The target is a plasmid maintenance system killer protein from Bacteroidota.

Target sequence: MIYSITHKGLKKYWTKDDSSKLPSEMIDRIREILDIIDSVEEVPQDFEPFKGLRLHPLKGKLKGFWSVDVTGNYRIIFRFESKNAYDLDLLDTH

Starting nanobody, numbered sequentially along the chain: QVQLVESGGGLVQAGGSLRLSCAASGRTRSIIAMGWFRQAPGKEREIVGAIDWKSGKTYYADSVRGRVTISRDYAQNTVYLQMNSLKPEDTAVYYCAALLVGDNPNIIRPEDYDYWGQGTQVTVSS

Structure prediction before any mutation:
Amino acid sequence: MIYSITHKGLKKYWTKDDSSKLPSEMIDRIREILDIIDSVEEVPQDFEPFKGLRLHPLKGKLKGFWSVDVTGNYRIIFRFESKNAYDLDLLDTH
Amino acid sequence: QVQLVESGGGLVQAGGSLRLSCAASGRTRSIIAMGWFRQAPGKEREIVGAIDWKSGKTYYADSVRGRVTISRDYAQNTVYLQMNSLKPEDTAVYYCAALLVGDNPNIIRPEDYDYWGQGTQVTVSS
């Protein structure tokens, strides 16, 4: 399940249903991704049905994070341990 | 909003057992852990134990270790505290609390818990 969120807009949306700090065109996609991340118990195994997310591990400064594609240049990154997802962030890779 | 309703408190003789229940309702998606806390007269509120909601991993205070068990009904959004071998020192108001998704939530820290029940009295007579 989603355990911690560092991104202020994602946290507000997930905890309060307030999407006002997120790009409006991405809200439905973000919700889909958050619901998937909340439901998984093993990474990468439980992302196998969701190949369009292009789940992959990050390296360098973000070593220990997984990345999934939102839309365009936006990604959601997270750590995963013991059935819980940590430190969710929304990145713009421009 | 999350509402928490405790039940199962009461008077019990030393050596007896009680089972407390706490039902969560409202926006429960963001609950990552449920905790049981207690406060005796003239003392600070202290953790009894907590359960990580998804993994089911439990944490217990040393003062109650081996005498209490926390369990949850995931489908009913309900947490239980089974207390055995009760002592007069266990007399307190017992609170259910919900820990929500946060930046750096700590399951054993009372100040990190976002919602609290009204409490249920447990009295252990000698």

All structures and binding outcomes here are computational predictions, and none has been measured.

The first variant makes two substitutions in the nanobody's CDR1, Ile31Thr and Ile32Thr. Ile31 only grazes the target's Met1, while Ile32 rests against Met1 and Tyr3. The variant is predicted to bind worse than the starting design, and it has no reliable binding pose. Smaller, more polar threonines may cover this greasy patch poorly, though the two effects can't be separated here.

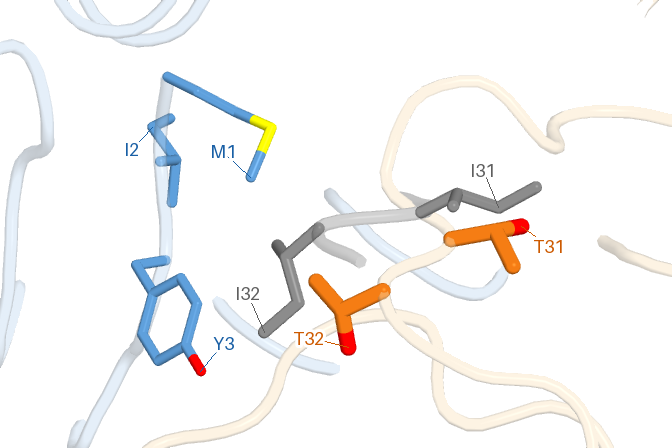
Ile31Thr and Ile32Thr beside the target's Met1, Ile2 and Tyr3, with old side chains in gray, new ones in orange and target residues in blue. In every panel, a dashed line is a polar contact in that particular model; a bond that most other predictions lack is treated as absent in the text.

In CDR3, Gly102Ala is paired with Asp103Thr. Gly102 makes a backbone-to-backbone hydrogen bond with the target's Ile5, and Asp103 lightly brushes Ser4, Ile5, Thr6, Lys11 and Asp87. The result is expected to be a weaker binder. Its placement on the target is uncertain, so there are no new contacts to explain why.

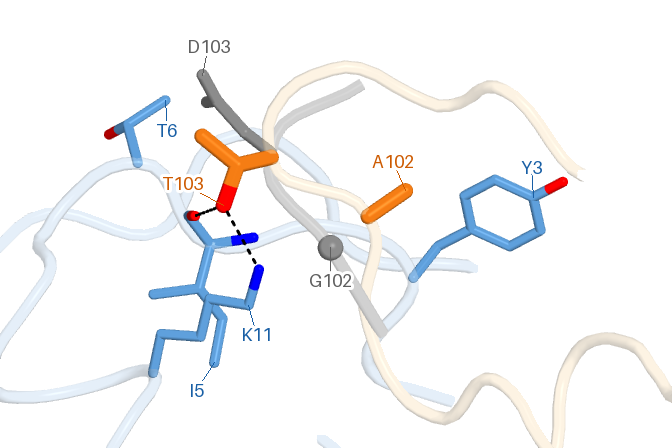
Gly102Ala and Asp103Thr with the target's Tyr3, Ile5, Thr6 and Lys11.

Arg29Val changes a CDR1 residue that lies against the target's Trp14, close to the like charge of the target's Arg31. Predicted binding gets worse, and no dependable pose emerges. Valine removes the possible repulsion, but it may be a poor replacement for a long side chain that can lie along an aromatic ring.

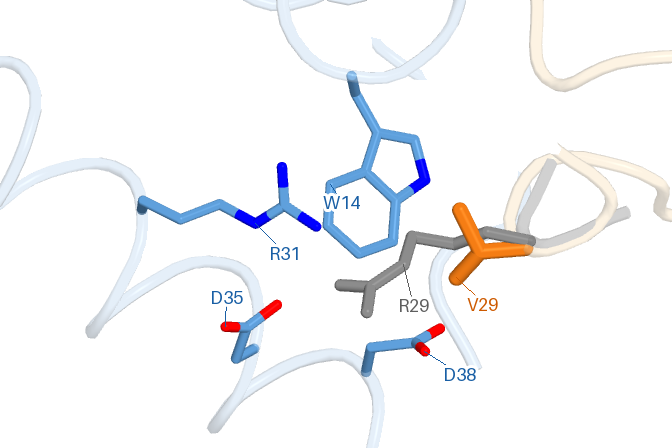
Arg29Val near the target's Trp14, Arg31, Asp35 and Asp38.

Arg29Gln puts a fairly long, polar, neutral side chain at the same spot beside the target's Trp14. This variant is also predicted to bind worse, with its position unresolved. Length and polarity don't seem to be enough, which suggests that arginine's charge or its flat guanidinium tip matters.

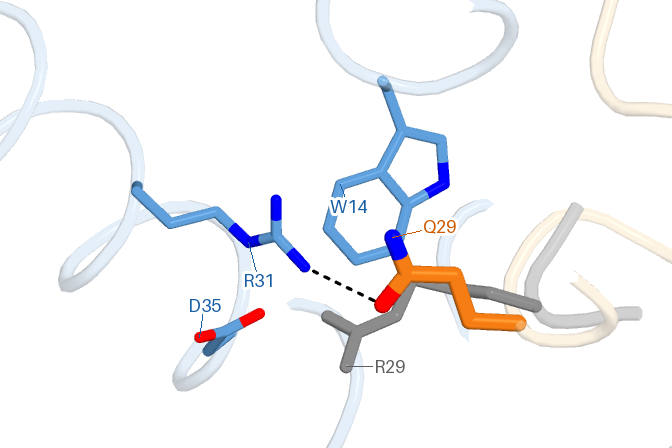
Arg29Gln near the target's Trp14, Arg31 and Asp35.

The next variant combines Ser55Val in CDR2 with Pro105Ser in CDR3. Ser55 has no consistent contact with the target, whereas Pro105 sits against the target's Tyr3. A weaker binder is expected, and the model offers no trustworthy pose. Proline both stiffens a loop and fits well against aromatic rings, so its loss is a plausible cause, although the valine could contribute.

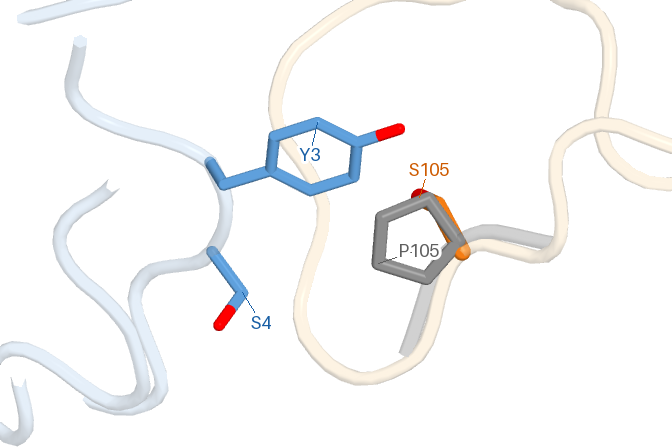
Pro105Ser beside the target's Tyr3 and Ser4.

Arg27Ile and Val101Gln come together. Arg27, in CDR1, forms a salt bridge with the target's Asp17. Val101, in CDR3, nestles among the target's Ile2, Tyr3, Ser4, Ile5, Trp14 and Thr15. The pair is predicted to bind worse and can't be placed with confidence. Either change could be responsible: isoleucine can't form a salt bridge, and glutamine brings a polar amide into a largely hydrophobic site.

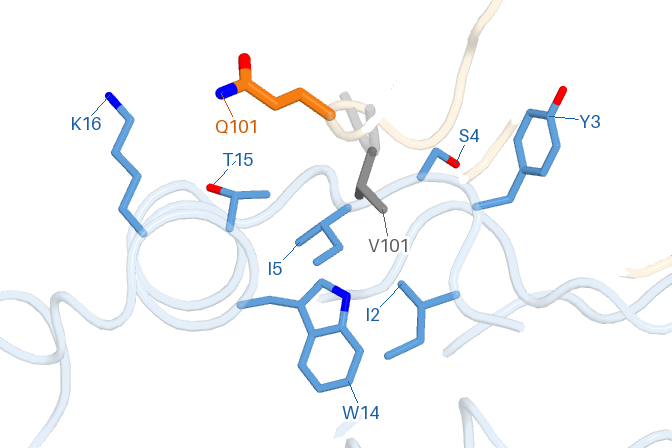
Val101Gln, laid onto the earlier design's pose, among the target's Ile2, Tyr3, Ile5, Trp14 and Thr15.

Arg29Ala trims the side chain that lies on the target's Trp14 down to a methyl group. The prediction is for worse binding, again without a settled pose. Whatever is gained by removing a positive charge near the target's Arg31 apparently doesn't make up for losing the arginine.

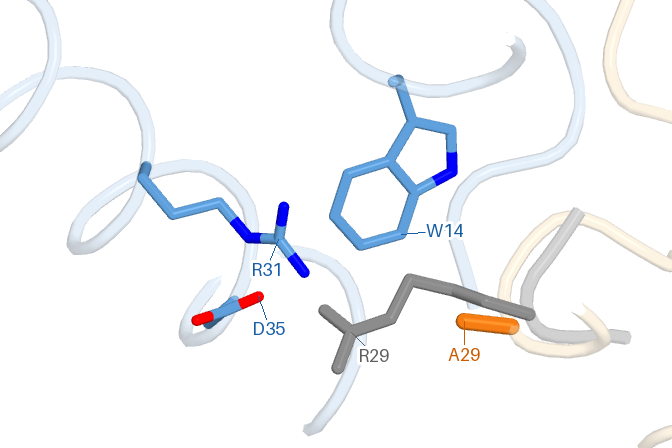
Arg29Ala near the target's Trp14, Arg31 and Asp35.

Lys54Ile in CDR2 is tried with Pro105Met in CDR3. Lys54 leans on the target's Met1, and Pro105 on its Tyr3. This variant is expected to be a weaker binder, and no convincing complex forms in the model. Both newcomers are hydrophobic, but that may not replace the lysine's reach and charge or the proline's rigid shape.

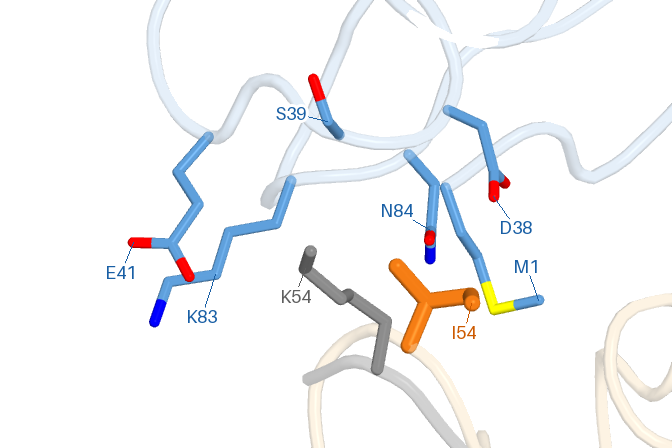
Lys54Ile, laid onto the earlier design's pose, near the target's Met1, Glu41, Lys83 and Asn84.

Arg27Lys and Lys54Glu alter the residue that pairs with the target's Asp17 and the one that touches its Met1. Together they are predicted to bind worse, leaving the pose in doubt. The first substitution keeps its positive charge while the second reverses it, so Lys54Glu is the likelier culprit on chemical grounds, but neither is tested alone.

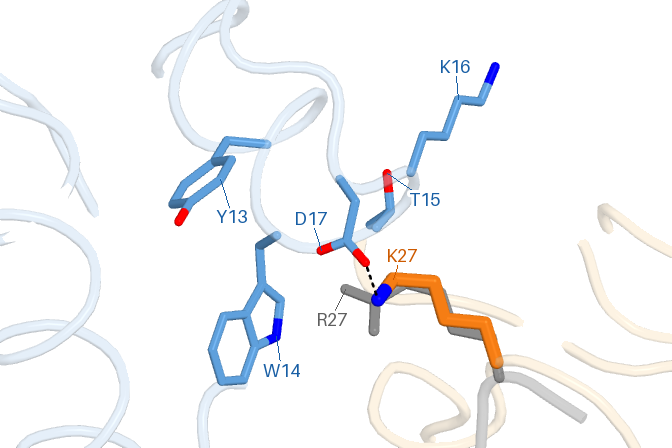
Arg27Lys near the target's Trp14, Thr15, Lys16 and Asp17.

Arg29Tyr offers the target's Trp14 an aromatic neighbor in place of the arginine. Binding is predicted to be worse, with no reliable pose. A flat ring evidently isn't sufficient either, and the preference may be for arginine's particular mix of reach, shape and charge. The starting sequence is still the working design.

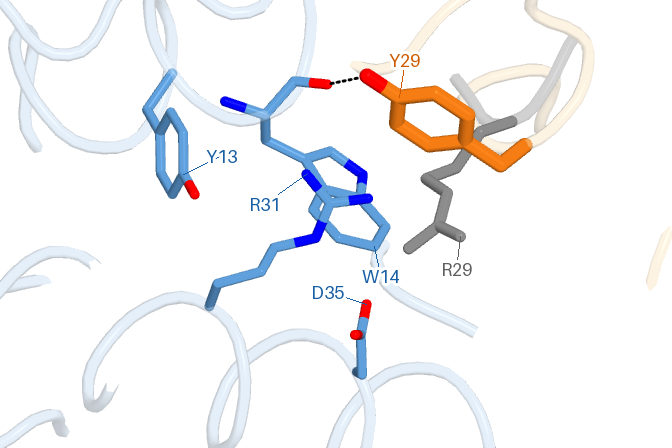
Arg29Tyr near the target's Tyr13, Trp14, Arg31 and Asp35.

Gly102Asp adds an acidic side chain to the CDR3 residue whose backbone bonds with the target's Ile5. This variant is predicted to bind far better and becomes the working design. Asp102 keeps the backbone hydrogen bond and adds a salt bridge with the target's Lys11. Elsewhere, Lys54 gains contact with the target's Lys83 and Pro105 with its Ser4, while Ser30 loses its hydrogen bond to the target's Trp14 backbone and its contact with Thr15.

The new charge pair is the likely source of the gain, since it adds a second anchor beside the backbone bond. The position clearly has room for a side chain, so the earlier result with alanine can't simply mean that glycine is required.

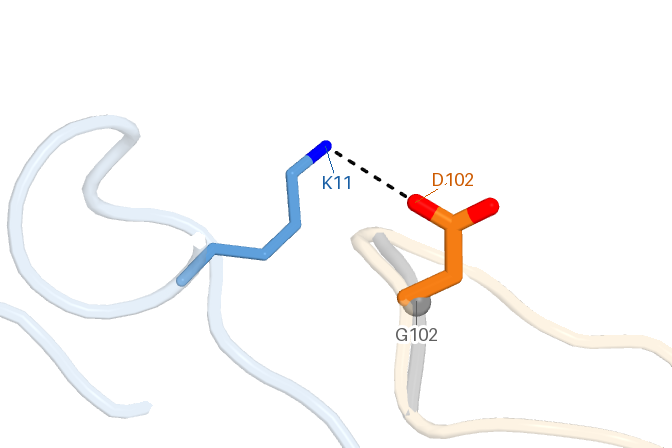
Gly102Asp with the target's Lys11.

Asp52Glu and Ser55Thr each add one carbon to a CDR2 side chain. In the working design, Asp52 hydrogen-bonds to the target's Asn84, and Ser55 just reaches Ser82 and Asn84. The variant is expected to be a stronger binder, and both substitutions are carried forward. The contacts don't explain the gain: Glu52 gives up the hydrogen bond and only skims the target's Tyr3 and Asn84, while Thr55 touches as lightly as the serine did.

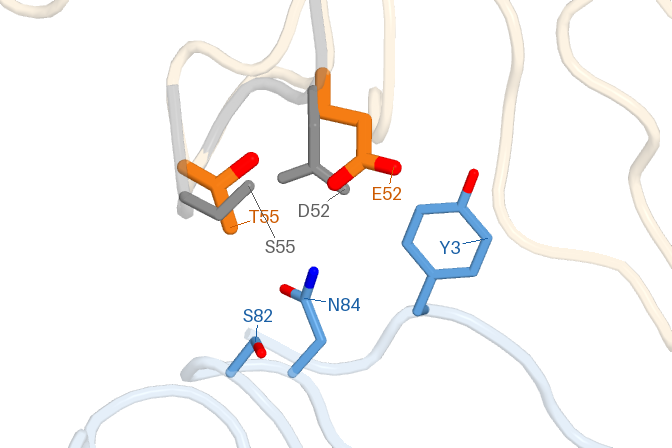
Asp52Glu and Ser55Thr near the target's Tyr3, Ser82 and Asn84.

Lys54Trp is combined with Leu99Ile. By now Lys54 lies against the target's Met1, Glu41 and Lys83 and forms a salt bridge with Glu41. Leu99, in CDR3, has only a glancing contact with the target's Tyr3. Predicted binding is far worse, and the pose becomes unreliable. Trading a charge partner for a bulky neutral ring is a likely cause, though the branched isoleucine might also disturb CDR3.

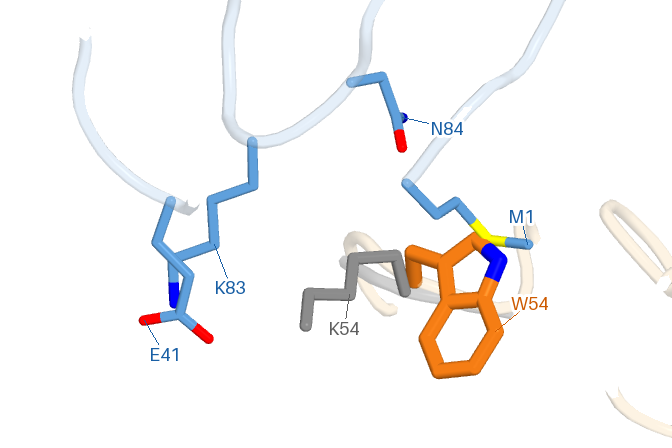
Lys54Trp, laid onto the earlier design's pose, near the target's Met1, Glu41, Lys83 and Asn84.

Asp103Thr returns on its own, replacing the residue that brushes the target's Ser4, Ile5, Thr6, Lys11 and Asp87. It is predicted to bind about as well as the working design and isn't kept. Thr103 makes a hydrogen bond to the backbone of the target's Ile5, which may just offset whatever the aspartate provided. An extra hydrogen bond doesn't guarantee a better design.

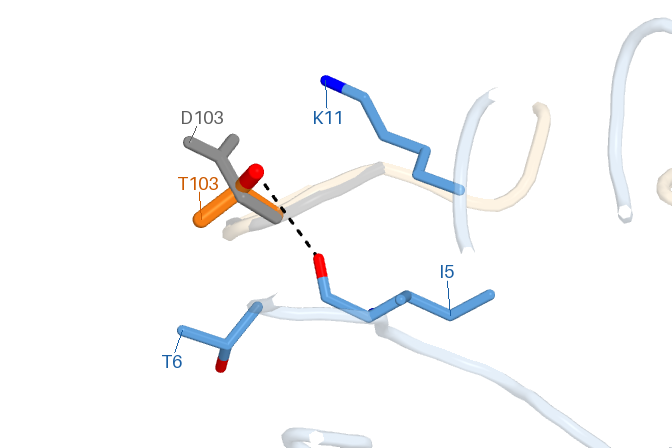
Asp103Thr near the target's Ile5, Thr6 and Lys11.

Ser30Leu in CDR1 comes with Thr55Ser, which restores the original CDR2 residue. In the working design, Ser30 once again hydrogen-bonds to the backbone of the target's Trp14 and touches Thr15, while Thr55 grazes Ser82 and Asn84. This variant is predicted to bind better and becomes the working design.

Leu30 lies against the target's Trp14 and Thr15, and Ser55 settles onto its Ser82. Glu52 now rests on the target's Tyr3 and hydrogen-bonds to Asn84. In exchange, Arg29 loses a salt bridge it had picked up with the target's Asp17, and Val101 loses its close contact with Tyr3 and Ser4. Covering the tryptophan with leucine plausibly helps, but the better-seated CDR2 may matter as well.

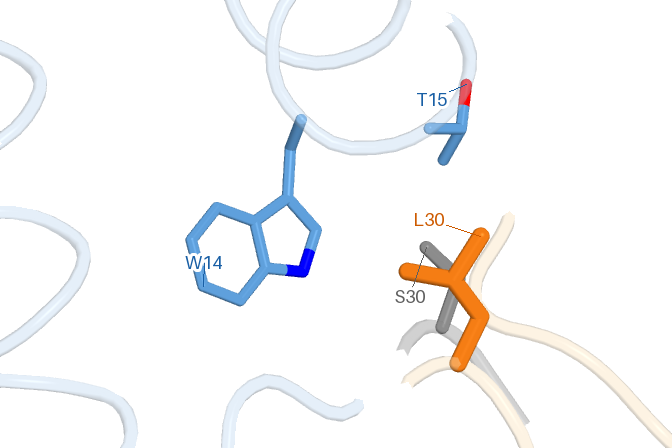
Ser30Leu beside the target's Trp14 and Thr15.

Arg29Tyr is now paired with Lys54Leu. Arg29 lies on the target's Trp14 and hydrogen-bonds to its backbone, while Lys54 holds its salt bridge with the target's Glu41 between contacts to Met1 and Lys83. The variant is expected to be a much weaker binder, with no credible pose. Tyrosine was already unfavorable alone in the starting design, and leucine can't pair with a glutamate, so both may contribute.

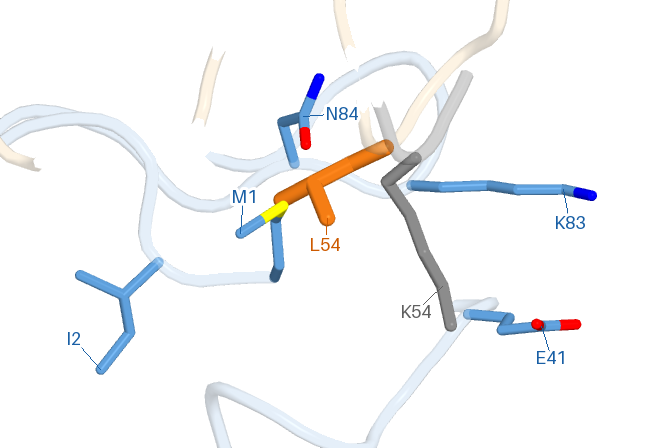
Lys54Leu, laid onto the earlier design's pose, near the target's Met1, Glu41, Lys83 and Asn84.

Asp103Phe puts a large ring where the aspartate lightly touches the target's Ser4, Ile5, Lys11 and Asp87. It is predicted to bind worse. The nanobody shifts on the target, and Phe103 only grazes the target's Tyr3. Leu100 and Val101 gain contacts with the target's Thr15 and Tyr3, respectively, but CDR1 pays a price. Arg29 loses its hold on the target's Trp14, and Arg27 loses a hydrogen bond to the Thr15 backbone and ends up near the target's positively charged Arg31. Since threonine is tolerated here, the ring's bulk or hydrophobicity is a likelier problem than the missing charge.

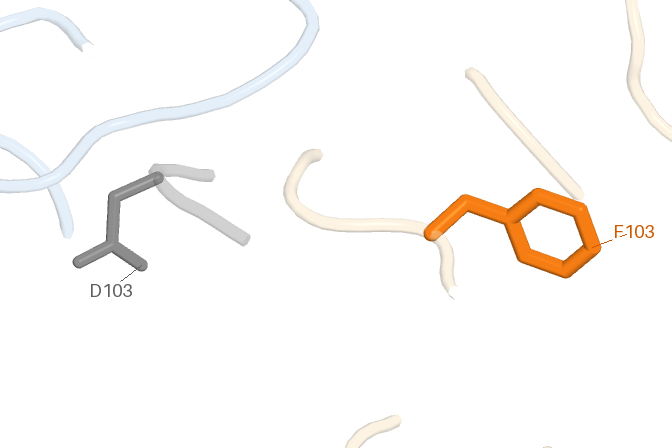
Asp103Phe, with the old binder laid onto the new pose and no target residue close enough to draw.

Ile31Thr is tried alone, at the CDR1 position that just reaches the target's Met1. Predicted binding is essentially unchanged, and the working design stays as it is. Thr31 makes the same faint contact, although Arg27 loses its hydrogen bond to the target's Thr15 backbone. This hints that Ile32Thr was the costly half of the first variant, with the caveat that the surrounding design has changed.

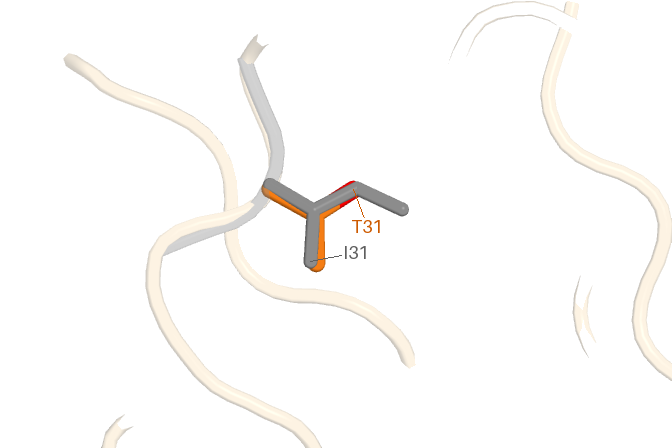
Ile31Thr, with no target residue close enough to draw.

Arg29Gly and Leu99Phe remove the side chain that lies on the target's Trp14 and enlarge one that skims its Tyr3. The combination is predicted to bind far worse, and its pose can't be pinned down. That fits the other replacements of Arg29, though a looser CDR1 backbone or crowding by the phenylalanine could add to the loss.

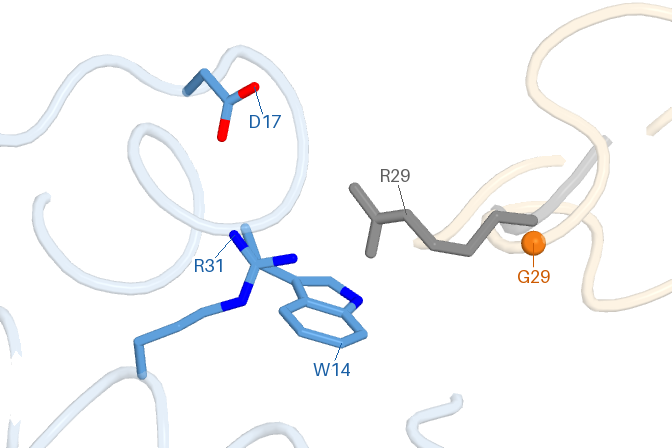
Arg29Gly near the target's Trp14, Asp17 and Arg31.

The best design overall carries Ser30Leu, Asp52Glu and Gly102Asp, with position 55 back at serine. It is predicted to bind far better than the starting nanobody, and its interface is modelled with confidence.

Final sequence: QVQLVESGGGLVQAGGSLRLSCAASGRTRLIIAMGWFRQAPGKEREIVGAIEWKSGKTYYADSVRGRVTISRDYAQNTVYLQMNSLKPEDTAVYYCAALLVDDNPNIIRPEDYDYWGQGTQVTVSS

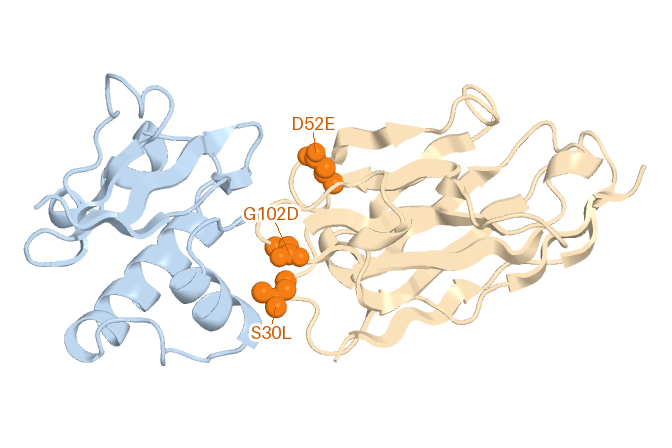
The whole final complex, with the target in pale blue, the binder in pale orange and the side chains that differ from the start as orange spheres.

For this target, the predictions favor hydrophobic contact with its N-terminal residues and Trp14, backed by well-placed charge pairs. The clearest gain comes from aspartate at binder position 102, which bonds to the target's Ile5 backbone and pairs with Lys11. Position 29 favors arginine against the target's Trp14, despite the like charge nearby. Arg27 and Lys54 supply positive partners for the target's Asp17 and Glu41, though both were only ever changed alongside another residue.

The nonpolar contacts, also tested only in pairs of substitutions, come from the binder's Val101 among Ile2, Ile5, Trp14 and Thr15, its Ile32 on Met1 and Tyr3, its Pro105 on Tyr3 and Ser4, and its Leu30 on Trp14 and Thr15. In CDR2, the best design has Glu52 reaching the target's Tyr3 and Asn84, and a small Ser55 against Ser82.

Binder positions 31 and 103 accept threonine with no predicted gain. The predictions argue against replacing Arg29, removing the positive charge at position 54, making the hydrophobic contacts polar, or putting a bulky aromatic ring at position 103.